The binder covers a surface of the target, a DUF4595 domain-containing protein, that is built mainly from β-strands. Hydrophobic side chains make up much of this face, with lysines and a loop bearing arginine and tyrosine alongside them. The binder is a 69-residue helical miniprotein.

Target sequence: MKNYILLLLFITFLSCKAQNNIPIEKDELGISVNAPKGVYQYAFRIGEWDATHKALISRYKWKTGTGKHKVYVADNGLTFVEETLNDKGELILKITYDYIEETDSWENNYLEIATGKKIKYTTKLVDGKMVETVIYEDENAVDNITYTILDSNIHLYISQRTYGNGFSIITHAQIATKKVSN

Starting binder sequence: MDIDDFGIDLDDKKELIILIGILKEESKNKNPKIQEQAKETIQAIKNGSSKKKIKKLISKLFKLIFFDD

Modelled complex:
Amino acid sequence: MKNYILLLLFITFLSCKAQNNIPIEKDELGISVNAPKGVYQYAFRIGEWDATHKALISRYKWKTGTGKHKVYVADNGLTFVEETLNDKGELILKITYDYIEETDSWENNYLEIATGKKIKYTTKLVDGKMVETVIYEDENAVDNITYTILDSNIHLYISQRTYGNGFSIITHAQIATKKVSN
Amino acid sequence: MDIDDFGIDLDDKKELIILIGILKEESKNKNPKIQEQAKETIQAIKNGSSKKKIKKLISKLFKLIFFDD
Repeated sequence: MKNYILLLLFITFLSCKAQNNIPIEKDELGISVNAPKGVYQYAFRIGEWDATHKALISRYKWKTGTGKHKVYVADNGLTFVEETLNDKGELILKITYDYIEETDSWENNYLEIATGKKIKYTTKLVDGKMVETVIYEDENAVDNITYTILDSNIHLYISQRTYGNGFSIITHAQIATKKVSN
Repeated sequence: MDIDDFGIDLDDKKELIILIGILKEESKNKNPKIQEQAKETIQAIKNGSSKKKIKKLISKLFKLIFFDD
């Protein structure tokens, strides 16, 4: 009787385990081992980051800010998620990045938490650099955001706005430094 | 907080890296005056020019950017 109960429980446990979704096999970054190679184009973004940014606020004047954000791979092993927290630890910004193998590009969804503001934009690898493109139809303008990888712990982006008349100006820049685990 | 010298602290390593990044993008500007001014400013930084000289070169660059429209 005890052997039957133990064997029955073991069989039930194996059946439940076999019926469960087999976990997606992932690499050390959390990326699916079956992922298209292009998913690794954003792998440099994975981590927890301290950011220093400059925003052009008027002719000849830049405002400095700091922030913290993290980027991780979602449970599907394919989608990158970026979360920005304020000084109180509250989520203020969420971005998802989804690779599109057919076009070798990314579809990105920006959400500002407090306002519900949503922006869809794209990314493509251009000449060895990731370039994000945001189209502002109501302003007749396009932002191009170019990343430069300095090393595994430091990357930089430069955001340049181009208007329909051809005027182009750098409006925003950020350096991100990976947090050291304490 | 920001100082009135265009809001870039040349003694801060992160801000200097940002500045060099901005100058590198402007060195690709289609306007040859902006392009050459950006390159001159990068060279002055590499040569260890004084902060006063570098700030003057940056101010000249911004004047070219905003007045070429």

All structures and binding outcomes here come from computed interfaces, and none has been tested by experiment. At the start, the binder's first helix lies across target residues including Lys54, Ile170 and Ile175, while its third helix meets Tyr60, Trp62 and Ile169. Each candidate is compared with the baseline, the best design up to that point.

## Candidate 1: E15Y

The substitution E15Y is predicted to weaken binding greatly. In the baseline, Glu15 of the first helix forms a salt bridge with the target's Lys54. Tyrosine removes the charge and adds a bulky ring, either of which could be responsible. The model cannot place this candidate reliably, so its contacts are unknown.

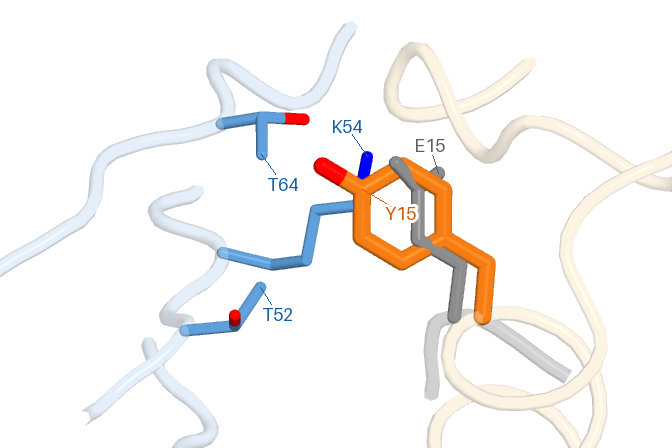
E15Y near the target's Thr52, Lys54 and Thr64, overlaid on the baseline pose, with the old side chain gray, the new one orange and target residues blue. These views use one predicted model apiece and draw its polar contacts as dashes; some don't hold up in repeat predictions, and the text doesn't count them.

## Candidate 2: D69Q

With D69Q, the binder is more likely to bind, by the model. Asp69, at the C-terminus, has no stable target contact. Glutamine is longer and can donate hydrogen bonds, which probably lets it reach the backbone of the target's Ser168 while resting against Phe167. The binder's Phe66 also gains contact with Phe167. D69Q enters the baseline.

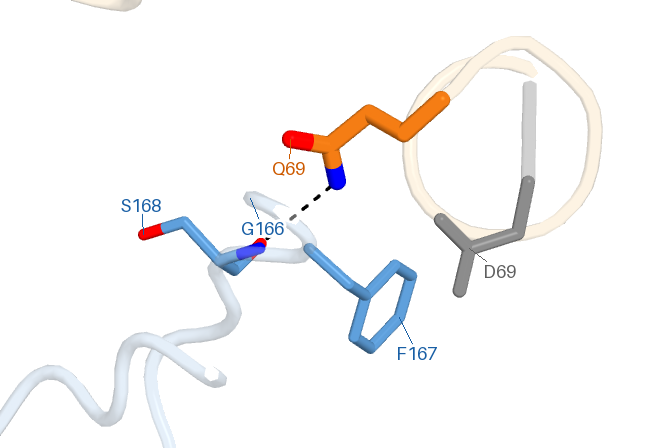
D69Q beside the target's Gly166, Phe167 and Ser168.

## Candidate 3: I18T

I18T makes the binder far less likely to bind, by the model. Ile18, in the first helix, sits against the target's Thr52, Lys54 and Ile175. No dependable pose emerges with threonine, but a smaller, more polar side chain would plausibly leave this space poorly filled.

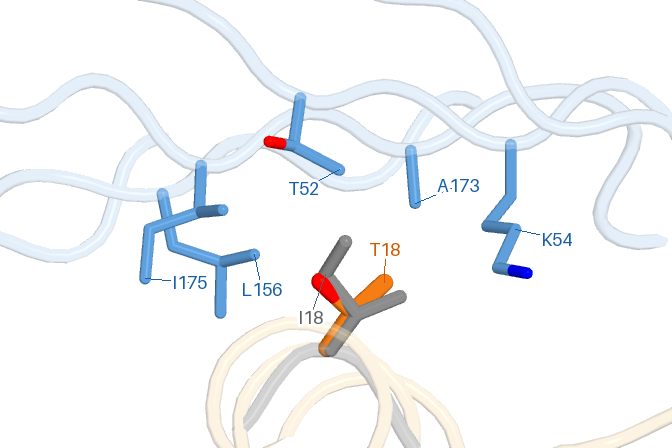
I18T overlaid on the baseline pose, among the target's Thr52, Lys54, Leu156, Ala173 and Ile175.

## Candidate 4: E26Y

E26Y is predicted to strengthen binding. Glu26, farther along the first helix, already touches the target's Ile170. Tyrosine keeps that contact and adds a hydrogen bond to the same residue's backbone, while the binder's Phe6 gains contact with the target's Trp62. A ring with a polar tip seems well matched to a hydrophobic residue whose backbone is accessible. The substitution is carried forward.

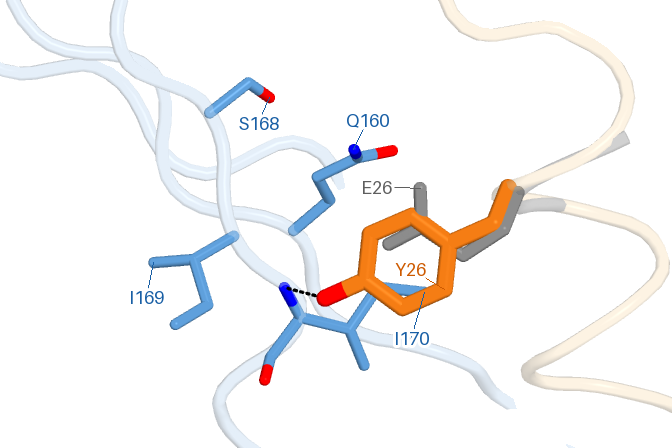
E26Y with the target's Gln160, Ser168, Ile169 and Ile170.

## Candidate 5: E15Q, I22M and F66Y

Together, E15Q, I22M and F66Y leave predicted binding about the same. Gln15 gives up the salt bridge to the target's Lys54, and Met22 keeps the target's Trp62 and Ile170 but loses Ala173. In the third helix, Tyr66 adds a hydrogen bond to the backbone of the target's Arg59. Gains may offset losses, but the salt bridge is evidently dispensable in this combination. The baseline stands.

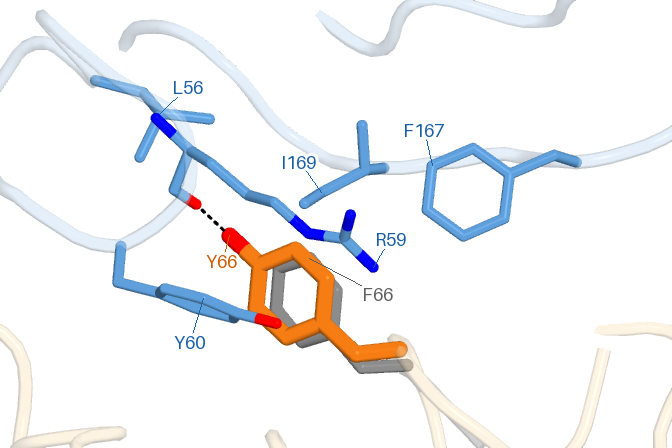
F66Y among the target's Leu56, Arg59, Tyr60, Phe167 and Ile169.

## Candidate 6: F6V, Y26R and Q69L

Combining F6V, Y26R and Q69L is predicted to weaken binding sharply. In the N-terminal loop, Phe6 lies against the target's Tyr60 and Trp62 and forms a backbone hydrogen bond with Trp62, whereas valine only grazes them. Arg26 and Leu69 lose the hydrogen bonds to the target backbone at Ile170 and Ser168, respectively. Separate regions loosen at once, so no single substitution can be blamed.

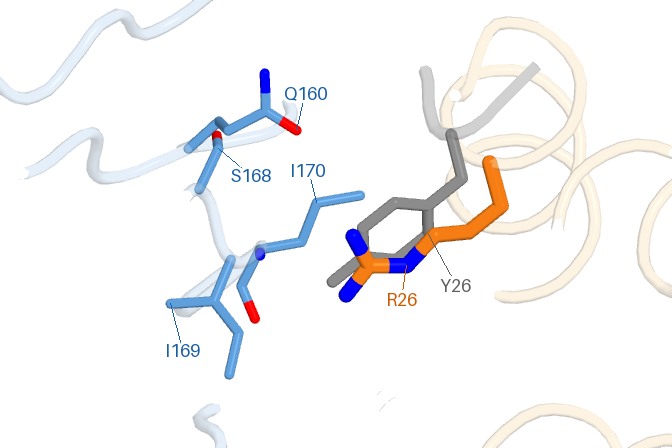
Y26R near the target's Gln160, Ser168, Ile169 and Ile170.

## Candidate 7: F66Y

On its own, F66Y makes little difference to predicted binding. The ring retains its contacts with the target's Arg59, Phe167 and Ile169 and adds Tyr60, while the new hydroxyl can account for a hydrogen bond to the Arg59 backbone. These additions bring no evident benefit here, and the baseline keeps Phe66.

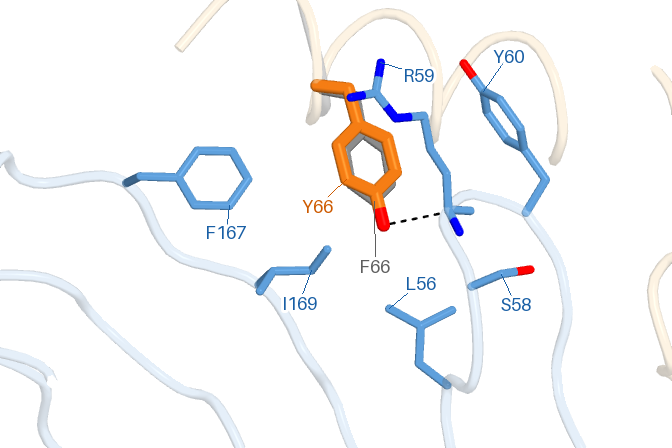
F66Y with the target's Leu56, Ser58, Arg59, Tyr60, Phe167 and Ile169.

## Candidate 8: I22M

With I22M alone, the binder is about as likely to bind as before, by the model. Ile22, in the first helix, meets the target's Trp62, Ile170 and Ala173, and methionine keeps all but Ala173. This greasy patch appears to accept either a branched or a flexible hydrophobic side chain. The substitution is not retained.

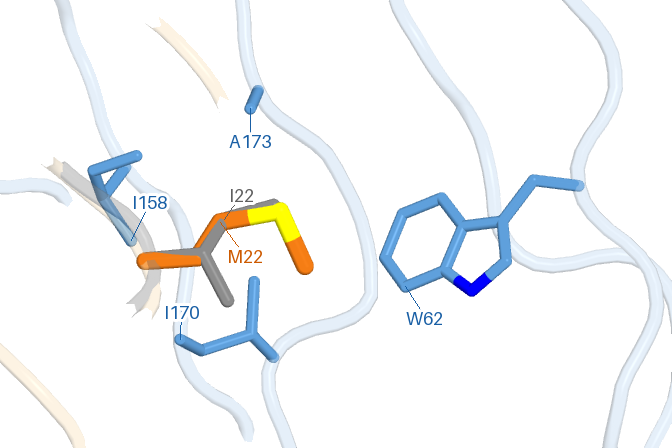
I22M beside the target's Trp62, Ile158, Ile170 and Ala173.

## Candidate 9: I18L

Predicted binding is essentially unchanged by I18L. Leucine stays against the target's Ile175 but trades Lys54 for Ala173 and Gln174. Set beside the threonine result, this suggests that hydrophobic bulk matters more at position 18 than exact branching. Ile18 remains in the baseline.

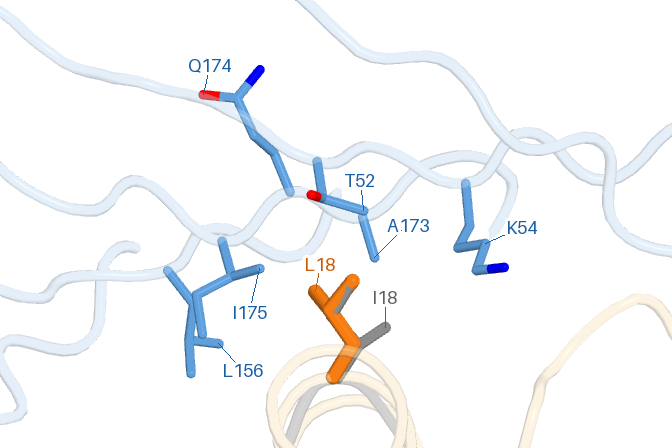
I18L among the target's Thr52, Lys54, Leu156, Ala173, Gln174 and Ile175.

## Candidate 10: D4V, I22M and F66Y

The set D4V, I22M and F66Y is predicted to strengthen binding. Asp4, in the N-terminal loop, has no lasting target contact, whereas valine rests on the target's Tyr60. The neighboring Asp5 gains backbone hydrogen bonds with the target's Tyr60 and Trp62, much as a strand would at the edge of a sheet. Met22 preserves the contacts of isoleucine, and Tyr66 bonds to the target's Arg59 backbone.

I22M and F66Y were each neutral alone, which makes D4V a plausible contributor, but it is never tested separately and the substitutions may cooperate. All three join the baseline.

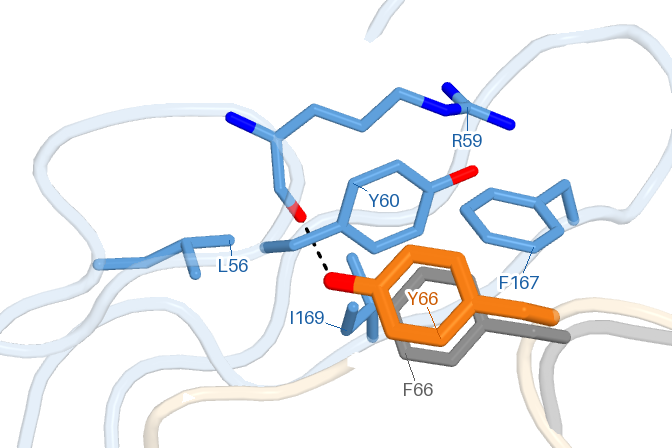
F66Y surrounded by the target's Leu56, Arg59, Tyr60, Phe167 and Ile169.

## Candidate 11: G21R

By the model, G21R leaves the binder much less likely to bind. Gly21, in the first helix, lies just within reach of the target's Leu156 and Ile158. Arginine forms a salt bridge with the target's Asp151 and a hydrogen bond to the Leu150 backbone, but with the binder in a different pose. The original arrangement probably has no room for so long a side chain.

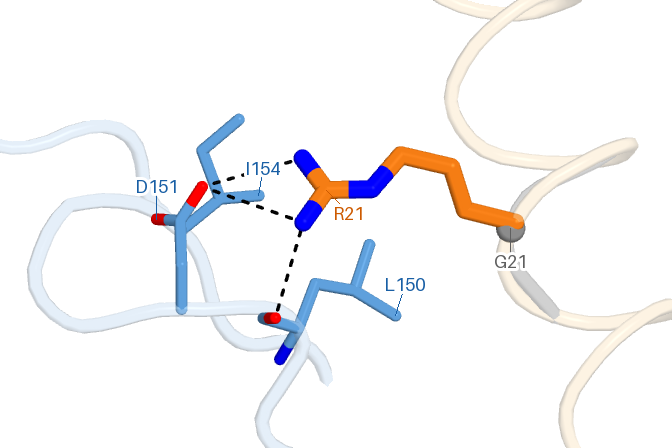
G21R near the target's Leu150, Asp151 and Ile154, with the baseline binder overlaid on the new pose.

## Candidate 12: Y66F

The reversal Y66F is predicted to weaken binding. Phenylalanine keeps the contacts with the target's Arg59, Tyr60 and Ile169 and adds Trp62, but loses the hydrogen bond to the Arg59 backbone. The hydroxyl therefore seems useful in this baseline. Since it was neutral in candidate 7, its value may depend on Val4 or Met22.

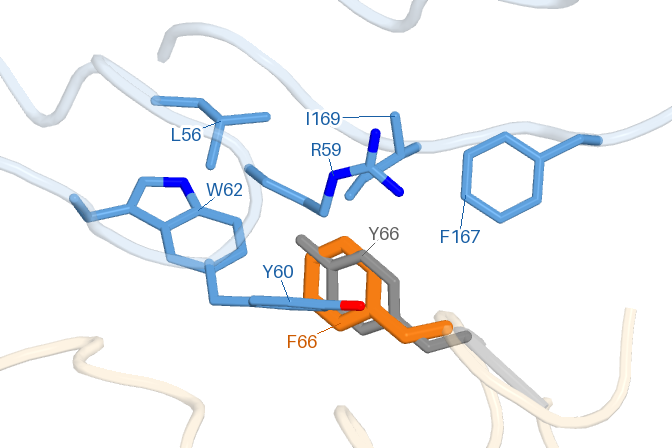
Y66F with the target's Leu56, Arg59, Tyr60, Trp62, Phe167 and Ile169.

## Candidate 13: F6Y, E15P and Y66R

A candidate carrying F6Y, E15P and Y66R is far less likely to bind, by the model. Tyr6 keeps most of the contacts of phenylalanine. Pro15 loses the salt bridge to the target's Lys54 and may distort the first helix. Arg66 hydrogen-bonds to the target's Tyr60, but leaves Ile169 and brings a positive charge close to Arg59. The individual costs cannot be separated.

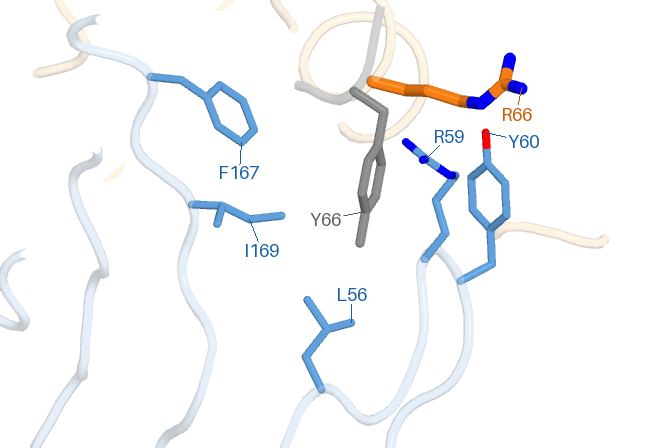
Y66R near the target's Leu56, Arg59, Tyr60, Phe167 and Ile169.

## Candidate 14: Y66V

Y66V is predicted to weaken binding. Valine still touches the target's Arg59 and Tyr60, but loses both Ile169 and the hydrogen bond to the Arg59 backbone. It is probably too short to span the gap between the target's loop and that strand, and, like phenylalanine, it has no hydroxyl.

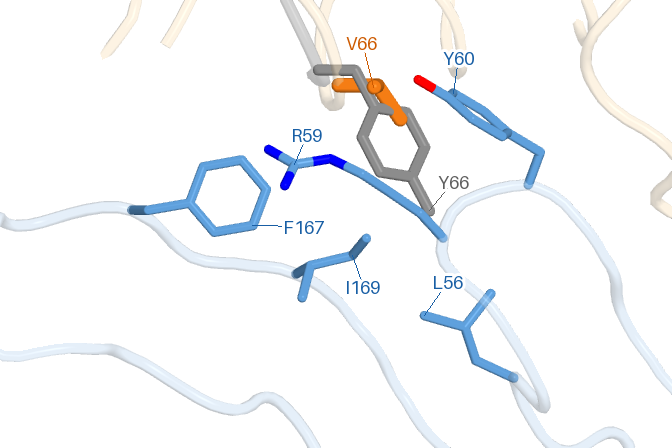
Y66V beside the target's Leu56, Arg59, Tyr60, Phe167 and Ile169.

## Candidate 15: Y26S

For Y26S, the prediction is much weaker binding. Serine scarcely reaches the target's Ile170 and loses the hydrogen bond to its backbone, although the binder's Tyr66 now makes one. The N-terminal loop also loses contacts with the target's Tyr60 and Lys61, so the effect may extend well beyond position 26.

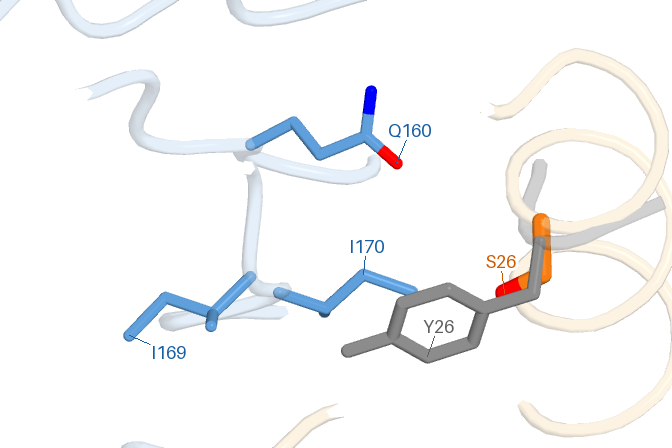
Y26S with the target's Gln160, Ile169 and Ile170.

## Candidate 16: Y26D

Y26D leaves the binder roughly as likely to bind, by the model. Aspartate also loses the hydrogen bond and only brushes the target's Gln160 and Ile170, so that bond cannot be essential. The N-terminal loop keeps its contacts this time, but the local contacts do not explain why aspartate fares so differently from serine. Tyr26 stays.

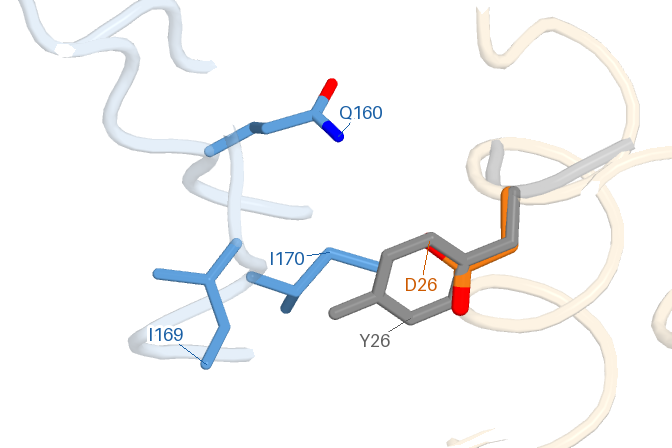
Y26D near the target's Gln160, Ile169 and Ile170.

## Candidate 17: I18A

I18A is predicted to weaken binding severely. The baseline's Ile18 nestles among the target's Thr52, His53, Lys54 and Ile175, and with alanine the model finds no trustworthy placement. Alanine is nonpolar and favors helices, so lost volume is the likeliest cause, consistent with the threonine and leucine results.

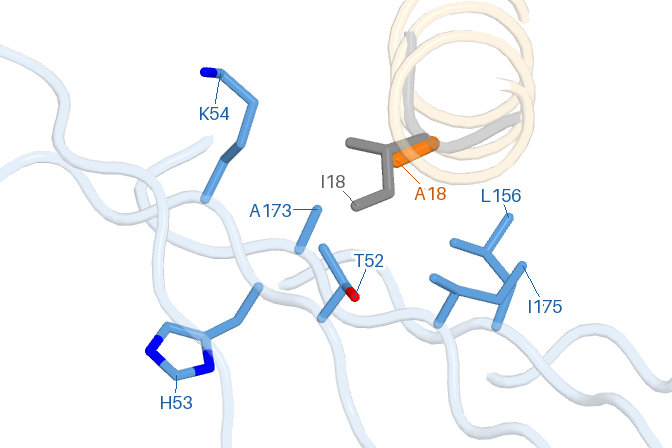
I18A overlaid on the baseline pose, among the target's Thr52, His53, Lys54, Leu156, Ala173 and Ile175.

## Candidate 18: I8Q, E15L and Q69L

With I8Q, E15L and Q69L, the binder is less likely to bind, by the model. Gln8 gives up a marginal loop contact with the target's Lys54. Leu15 keeps the target's Thr64 but loses the Lys54 salt bridge, which the binder's Asp9 takes over. Leu69 retains the target's Phe167 without bonding to Ser168, and the binder's Asp5 loses its backbone pairing. The lost hydrogen bonds may explain the decline, though no substitution is isolated.

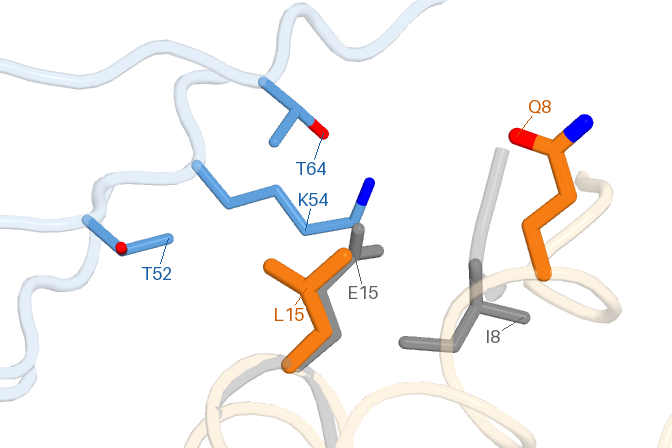
E15L and I8Q near the target's Thr52, Lys54 and Thr64.

## What the target asks of a binder

The best design is candidate 10, which carries D4V, I22M, E26Y, F66Y and D69Q. Its interface is modelled with confidence, and it is predicted to be far more likely to bind than the starting design.

Final binder sequence: MDIVDFGIDLDDKKELIILIGMLKEYSKNKNPKIQEQAKETIQAIKNGSSKKKIKKLISKLFKLIYFDQ

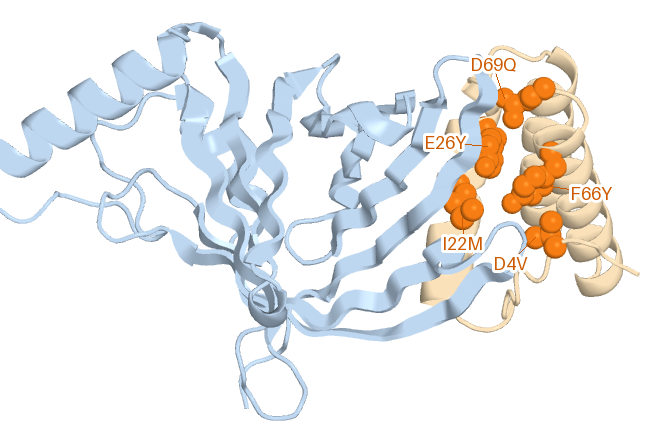
The final complex, with the target pale blue, the binder pale orange and the side chains that differ from the start as orange spheres.

Along the binder's first helix, the predictions favor isoleucine or leucine at position 18, against the target's Ile175, and isoleucine or methionine at 22, against its Trp62 and Ile170. Tyrosine suits position 26, although aspartate does about as well. Glu15 pairs with the target's Lys54, though glutamine is tolerated in one combination.

Around this core, the predictions favor hydrogen bonds to the target's backbone. The binder's Tyr66 reaches Arg59, its Gln69 reaches Ser168, and its N-terminal loop, carrying Val4 and Phe6, pairs with Tyr60 and Trp62.

The predictions argue against small side chains at 18, tyrosine at 15, arginine in place of Gly21, serine at 26 and, in the final design, phenylalanine or valine at 66. Proline at 15 and arginine at 66 are also suspect, but were tested only in combination.